The starting design was a 78-residue, three-helix minibinder that had no well-defined position on its target, a UPF0033 domain-containing protein from unclassified Candidatus Omnitrophota. All structures and binding changes described here were computed, not measured.

Target sequence, possibly one domain of the full protein: MTGMQDAAVMTVDVRDMTCAQALAVVARAISHRANGQRLHVLYNAQDVKRDLMVWAADRGVKMSEAGPDRLQVHR

Starting binder: SPFELILRNAKDLIAKNQKAFASGTGDLAINISEMHDFMEVMKDLIPELSGKERKKLEKAANEIFELALKYKARLANQ

A model of the two together, with the target as the first chain:
């Protein structure tokens, strides 16, 4: 726990969610992650991707594409 | 803008859960949890807003809160 960096990326799946559901799920995951833990977000809707990226930028959360249909939230 | 993004998503969440409540569809506990989680997103934004925007988002948050109470009452009566 203390001092451990996550060797495995925590993945949050928001495919087939509405934008509100996806925002809530991702925000909760970011709020509860261990310090320095990386998150990946699986999505399949472009409006969800856009909403997440706009929200992240506004909150000062570094979020970028990590491949097709996948975003990463930097530690 | 983050206000317009969150207000739009709050209104969509309200409409979805009003429809689900009226039709008796969906999982009560899951829907309650989703509404509570989104209220936390709204609570994080509200202090950054002022004037009319803040009032609008506070109103939407209260609507979600009241809807969640209706869900909780139904769950308690199972």
């Amino acid at each position: 726990m203390t001092g451990m960096q996550d060797a495995a990326v925590m993945t949050v799946d928001v495919r087939d969610m509405t934008c509100a559901q996806a925002l809530a799920v991702v925000a909760r995951a970011i709020s509860h992650r261990a310090n320095g833990q990386r998150l990946h977000v699986l999505y399949n809707a472009q409006d969800v991707k856009r909403d997440l990226m706009v929200w992240a930028a506004d909150r000062g959360v570094k979020m970028s594409e990590a491949g097709p249909d996948r975003l990463q939230v930097h530690r | 803008s983050p206000f317009e993004l969150i207000l739009r998503n709050a209104k969509d969440l309200i409409a979805k859960n009003q429809k689900a409540f009226a039709s008796g569809t969906g999982d009560l506990a899951i829907n309650i949890s989703e509404m509570h989680d989104f209220m936390e997103v709204m609570k994080d934004l509200i202090p950054e807003l002022s004037g009319k925007e803040r009032k609008k988002l506070e109103k939407a948050a209260n609507e979600i809160f009241e809807l969640a109470l209706k869900y909780k009452a139904r769950l308690a009566n199972q």

Each variant was built on the best design so far, which I'll call the template. Swaps are always in the binder, and target residues are labelled as such.

The first swap was Leu13→Phe in helix 1, where the leucine had no assignable partner. Carrying it, the binder was predicted to attach less firmly. Its placement stayed uncertain, so no contact explained the cost of the larger ring.

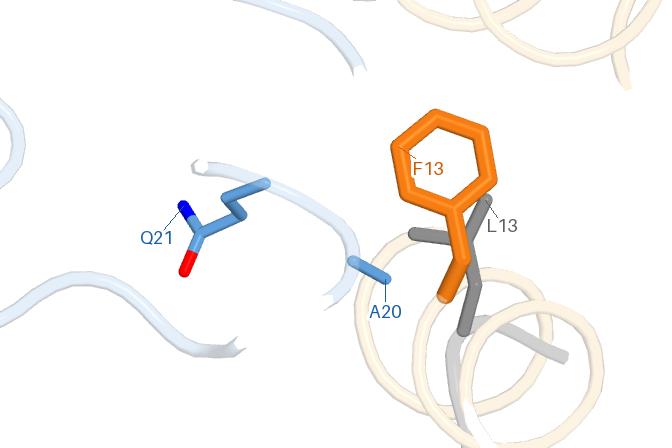
Leu13→Phe near target Ala20 and Gln21, with the old side chain in gray, the new one in orange and target residues in blue. These views use one predicted model apiece and draw its polar contacts as dashes; some don't hold up in repeat predictions, and the text doesn't count them.

Ile6→Phe put a ring in place of another aliphatic helix 1 residue with unknown contacts. In this variant, modelled recognition of the target was poorer. No clear binding mode emerged to show why.

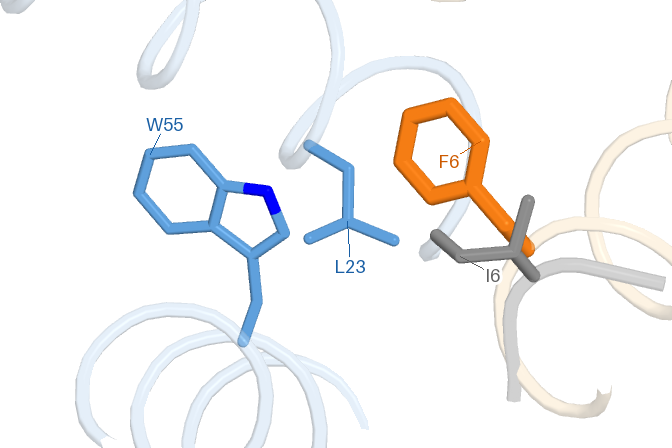
Ile6→Phe with target Leu23 and Trp55.

Asp37→Ala removed a helix 2 carboxylate that had no established partner. As a result, predicted affinity roughly held, and the template kept its aspartate. With neither design reliably docked, this said little about the value of that charge in a formed interface.

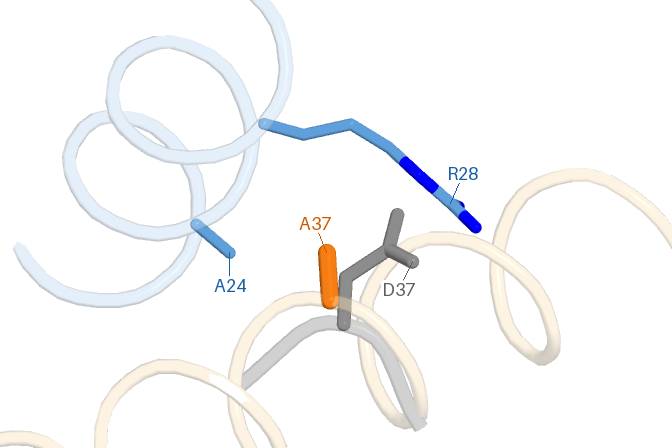
Asp37→Ala with target Ala24 and Arg28.

Glu34→Leu + Phe38→Trp replaced an acid with a hydrophobe and enlarged a ring, at two helix 2 sites whose contacts were unresolved. Computed against the template, the outcome was negative for binding. The binder still lacked a definite seat, and the two effects could not be separated.

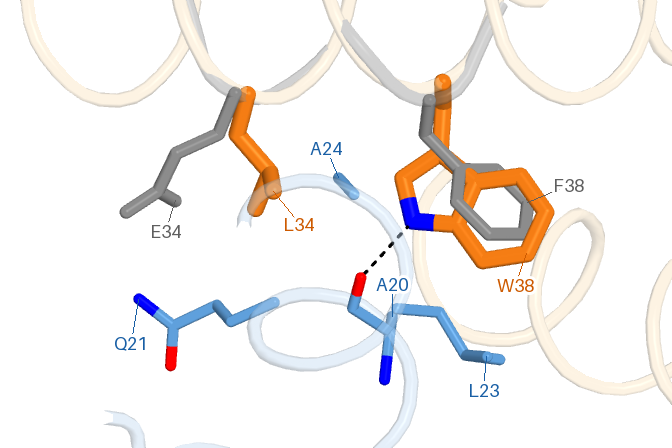
Glu34→Leu + Phe38→Trp with target Ala20, Gln21, Leu23 and Ala24.

Glu48→Leu changed an acid farther along helix 2, also without a known partner. Grafting it onto the template loosened the predicted grip. Losing a useful charge was one possible cause, though the placement was too uncertain to confirm it.

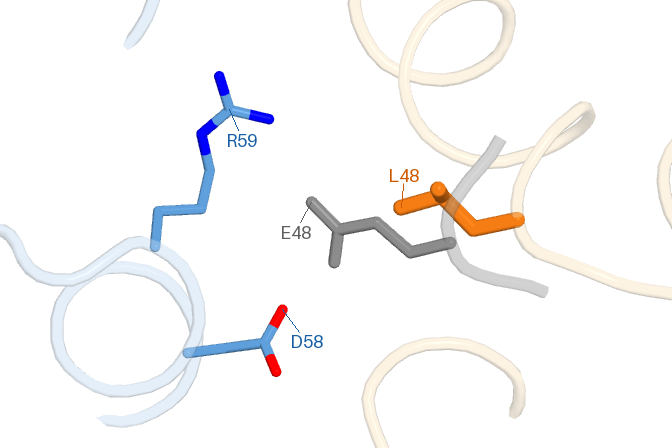
Glu48→Leu with target Asp58 and Arg59.

Asn9→Ser + Phe38→Gly shrank one side chain in each of the first two helices, neither with defined contacts. With both swaps, the binder was expected to attach less firmly. Its position remained unsettled. Removing the ring may have cost hydrophobic packing, but the serine could also have contributed.

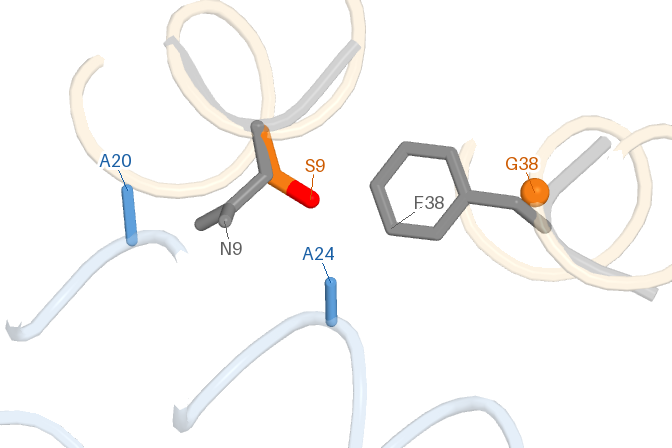
Asn9→Ser + Phe38→Gly with target Ala20 and Ala24, the old binder superimposed on the new pose.

Arg8→Lys kept a positive charge at a helix 1 site with no identified partner. Predicted recognition was poorer in this variant. Lysine offers fewer hydrogen bonds than arginine, but there was no dependable geometry to tie that to the result.

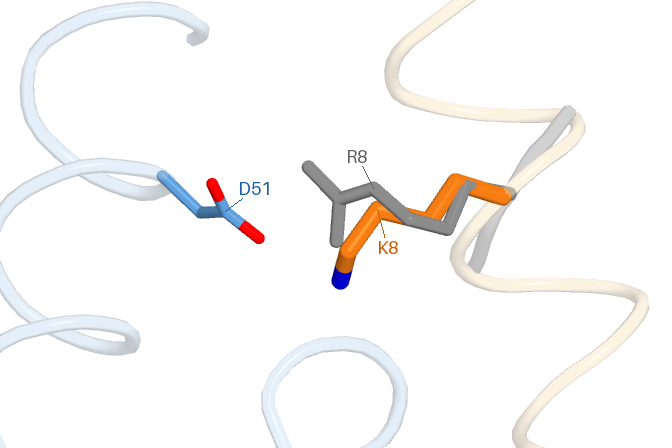
Arg8→Lys with target Asp51.

Ile6→Glu + Leu13→Tyr brought polar groups to two hydrophobic helix 1 sites whose contacts were still unknown. As a result, computed affinity decreased. Again no reliable pose appeared, so disruption of a hydrophobic face was only a guess.

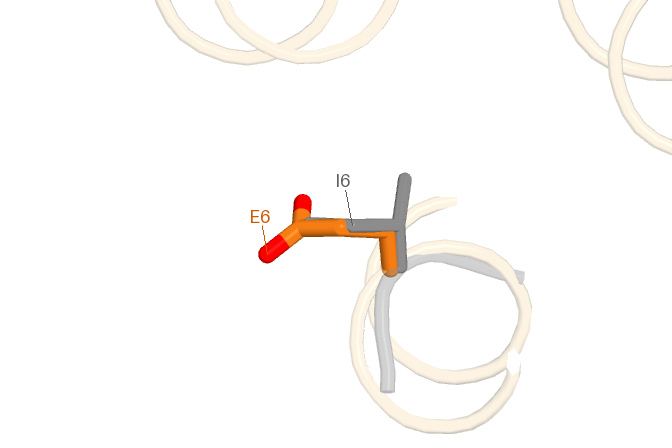
Ile6→Glu, with the old binder superimposed on the new pose and no target residue near enough to draw.

Asn9→Leu + Lys16→Gln replaced an amide and a positive charge in helix 1, neither with an assignable partner. Against the template, the computed outcome was strongly positive for binding, and this variant became the template. The binder now sat in a defined position, with Leu9 against target Cys19, Ala20 and Leu23, and Gln16 just grazing target Thr18. Leucine probably suited that nonpolar patch better than asparagine, whose amide is costly to bury, although neither swap was tested alone.

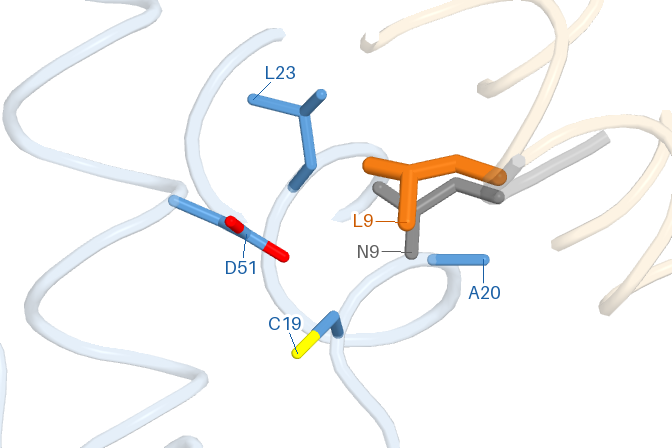
Asn9→Leu with target Cys19, Ala20, Leu23 and Asp51.

Leu75→Lys altered a helix 3 residue that made no persistent contact with the target. Grafted onto the new template, it sharply loosened the predicted grip, and the defined pose was lost. Interface contacts did not explain this. The leucine may have helped hold the binder's own helices together.

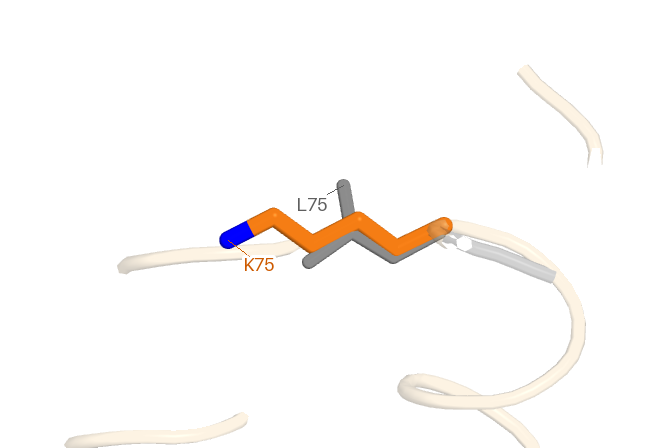
Leu75→Lys overlaid on the template's pose, with no target residue near enough to draw.

Next came Ile6→Phe + Asp37→Asn. Ile6 had brushed target Leu23 and Trp55, while Asp37 had formed a salt bridge with target Arg28. Carrying the pair, the binder was predicted to attach far less firmly, and it no longer docked reliably. Neutral asparagine could not keep the salt bridge, but Phe6 had already been unfavorable alone, so either or both could have been responsible.

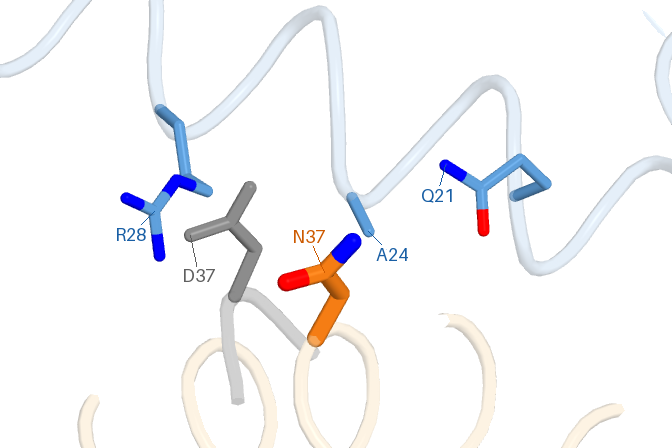
Asp37→Asn with target Gln21, Ala24 and Arg28.

Leu5→Trp + Val41→Leu enlarged two hydrophobes. Leu5 in helix 1 had rested against target Asp51, Val54 and Trp55, and Val41 in helix 2 had lightly touched target Ala27. In this variant, modelled recognition was much poorer, and no new contacts could be trusted. Extra bulk at either site may have kept the helices from seating closely.

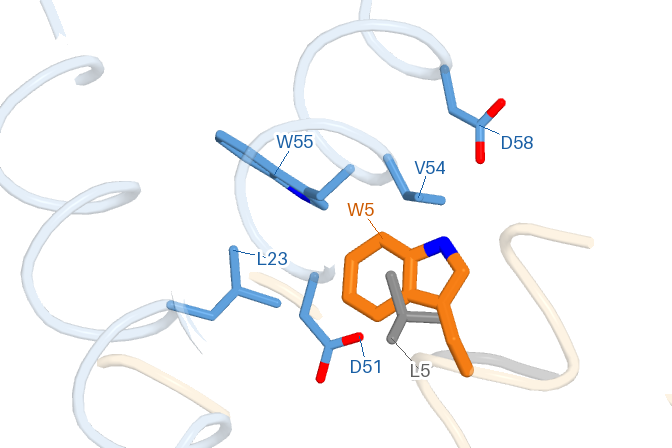
Leu5→Trp overlaid on the template's pose, with target Leu23, Asp51, Val54, Trp55 and Asp58.

In Glu34→Leu's position, a later pair tried glycine: Glu34→Gly + Leu69→Glu. Glu34 had leaned on target Gln21, while Leu69 in helix 3 had no lasting target contact. As a result of these swaps, predicted affinity increased, and both were carried forward. Gly34 just reached target Ala24, and Glu69 remained off the interface. Removing the side chain at 34 might have eased the approach to the target helix, but the contacts did not settle which swap helped.

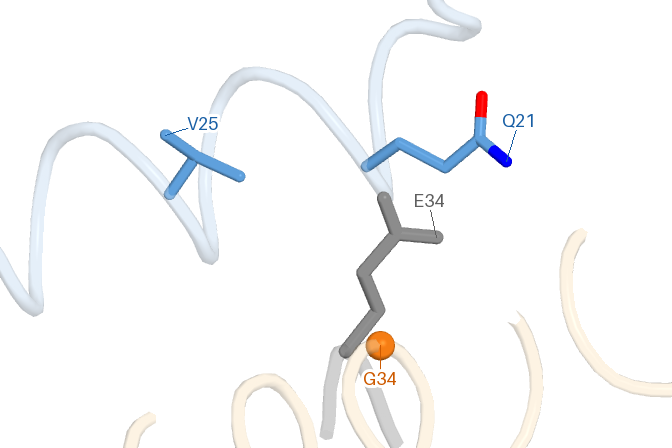
Glu34→Gly with target Gln21 and Val25.

Asp44→Pro changed a helix 2 residue in marginal contact with target Arg59. The computed outcome against the template was positive for binding, so the proline was kept. It touched target Arg59 just as lightly, while binder Ile6 stopped packing against target Leu23. These contacts offered no obvious reason for the gain. Proline restricts the backbone and often bends helices, so it may have adjusted how helix 2 lay.

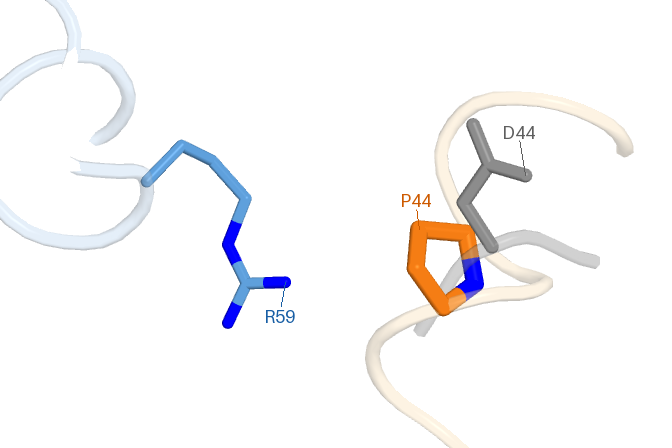
Asp44→Pro with target Arg59.

Phe38→Ile + Val41→Leu reshaped the middle of helix 2, where Phe38 had covered target Ala20 and Ala24, and Val41 now sat against target Leu23. Grafting the pair onto the template greatly weakened its predicted grip and left it without a settled position. A flat ring may have fitted over the small alanines better than a branched chain, or leucine may have crowded position 41.

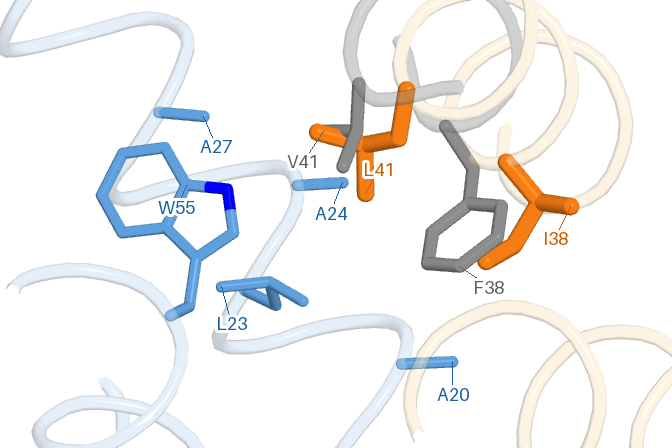
Phe38→Ile + Val41→Leu with target Ala20, Leu23, Ala24, Ala27 and Trp55.

Leu5→Ile + Gln16→Phe returned to helix 1. Leu5 had nestled against target Asp51, Val54 and Trp55, and Gln16 had skimmed target Thr18 and Gln21. Carrying these swaps, the binder was expected to attach less firmly. Ile5 kept target Asp51 and Val54 but lost Trp55, and Phe16 only grazed target Gln21. Branching closer to the backbone plausibly cost position 5 its reach, though the ring at 16 may have shared the blame.

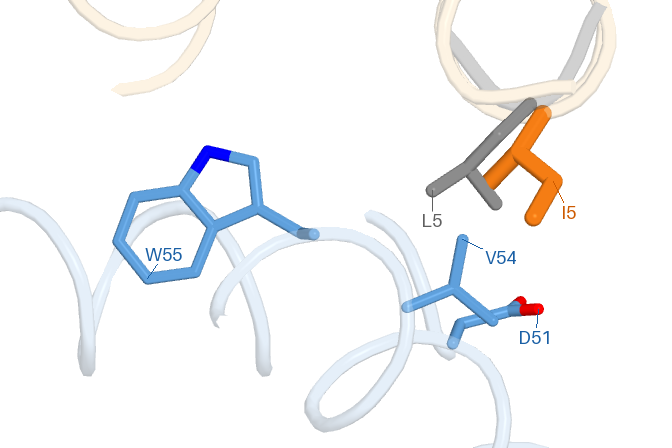
Leu5→Ile with target Asp51, Val54 and Trp55.

The best design overall carried Asn9→Leu + Lys16→Gln + Glu34→Gly + Asp44→Pro + Leu69→Glu. It had a well-defined modelled interface and was predicted to bind far better than the start.

Its sequence: SPFELILRLAKDLIAQNQKAFASGTGDLAINISGMHDFMEVMKPLIPELSGKERKKLEKAANEIFELAEKYKARLANQ

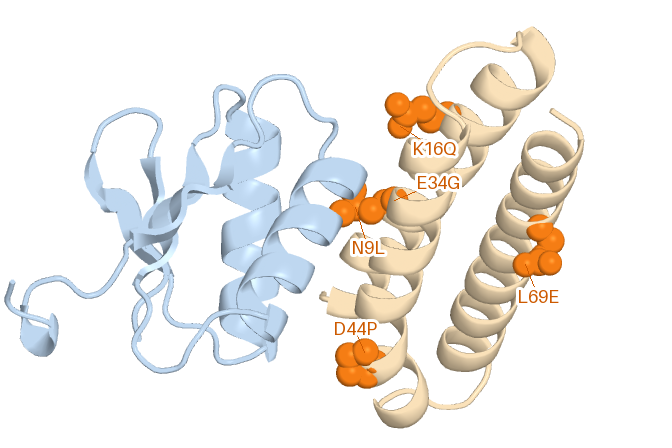
The whole final complex, with the target in pale blue, the binder in pale orange and side chains that differ from the start as orange spheres.

For this target, the predictions favored a close-fitting hydrophobic face built from binder helices 1 and 2. Leu9 lay on target Cys19 and Ala20, Leu13 on target Ala20, Phe38 across target Ala20 and Ala24, and Val41 on target Leu23. Along the target's other contacted helix, Leu5 met target Asp51, Val54 and Trp55, and Pro2 met target Asp58. The preferred pattern was leucine at 5, 9 and 13, phenylalanine at 38 and a compact valine at 41, though much of that evidence came from paired swaps.

Around that center, the favored design had three salt bridges: Arg8 to target Asp51, Asp37 to target Arg28, and Glu48 to target Arg59. The charge match was imperfect, since Arg8 also lay near target Arg50 and Glu48 near target Asp58. Proline at 44 improved predicted binding on its own, whereas Gln16, Gly34 and Glu69, like Leu9, were supported only as members of pairs.

The predictions argued against phenylalanine at 6 or 13, lysine at 8 and leucine at 48, and against every tested pair that changed 5, 38 or 41. They also strongly favored keeping leucine over lysine at 75, even though that position made no steady contact with the target.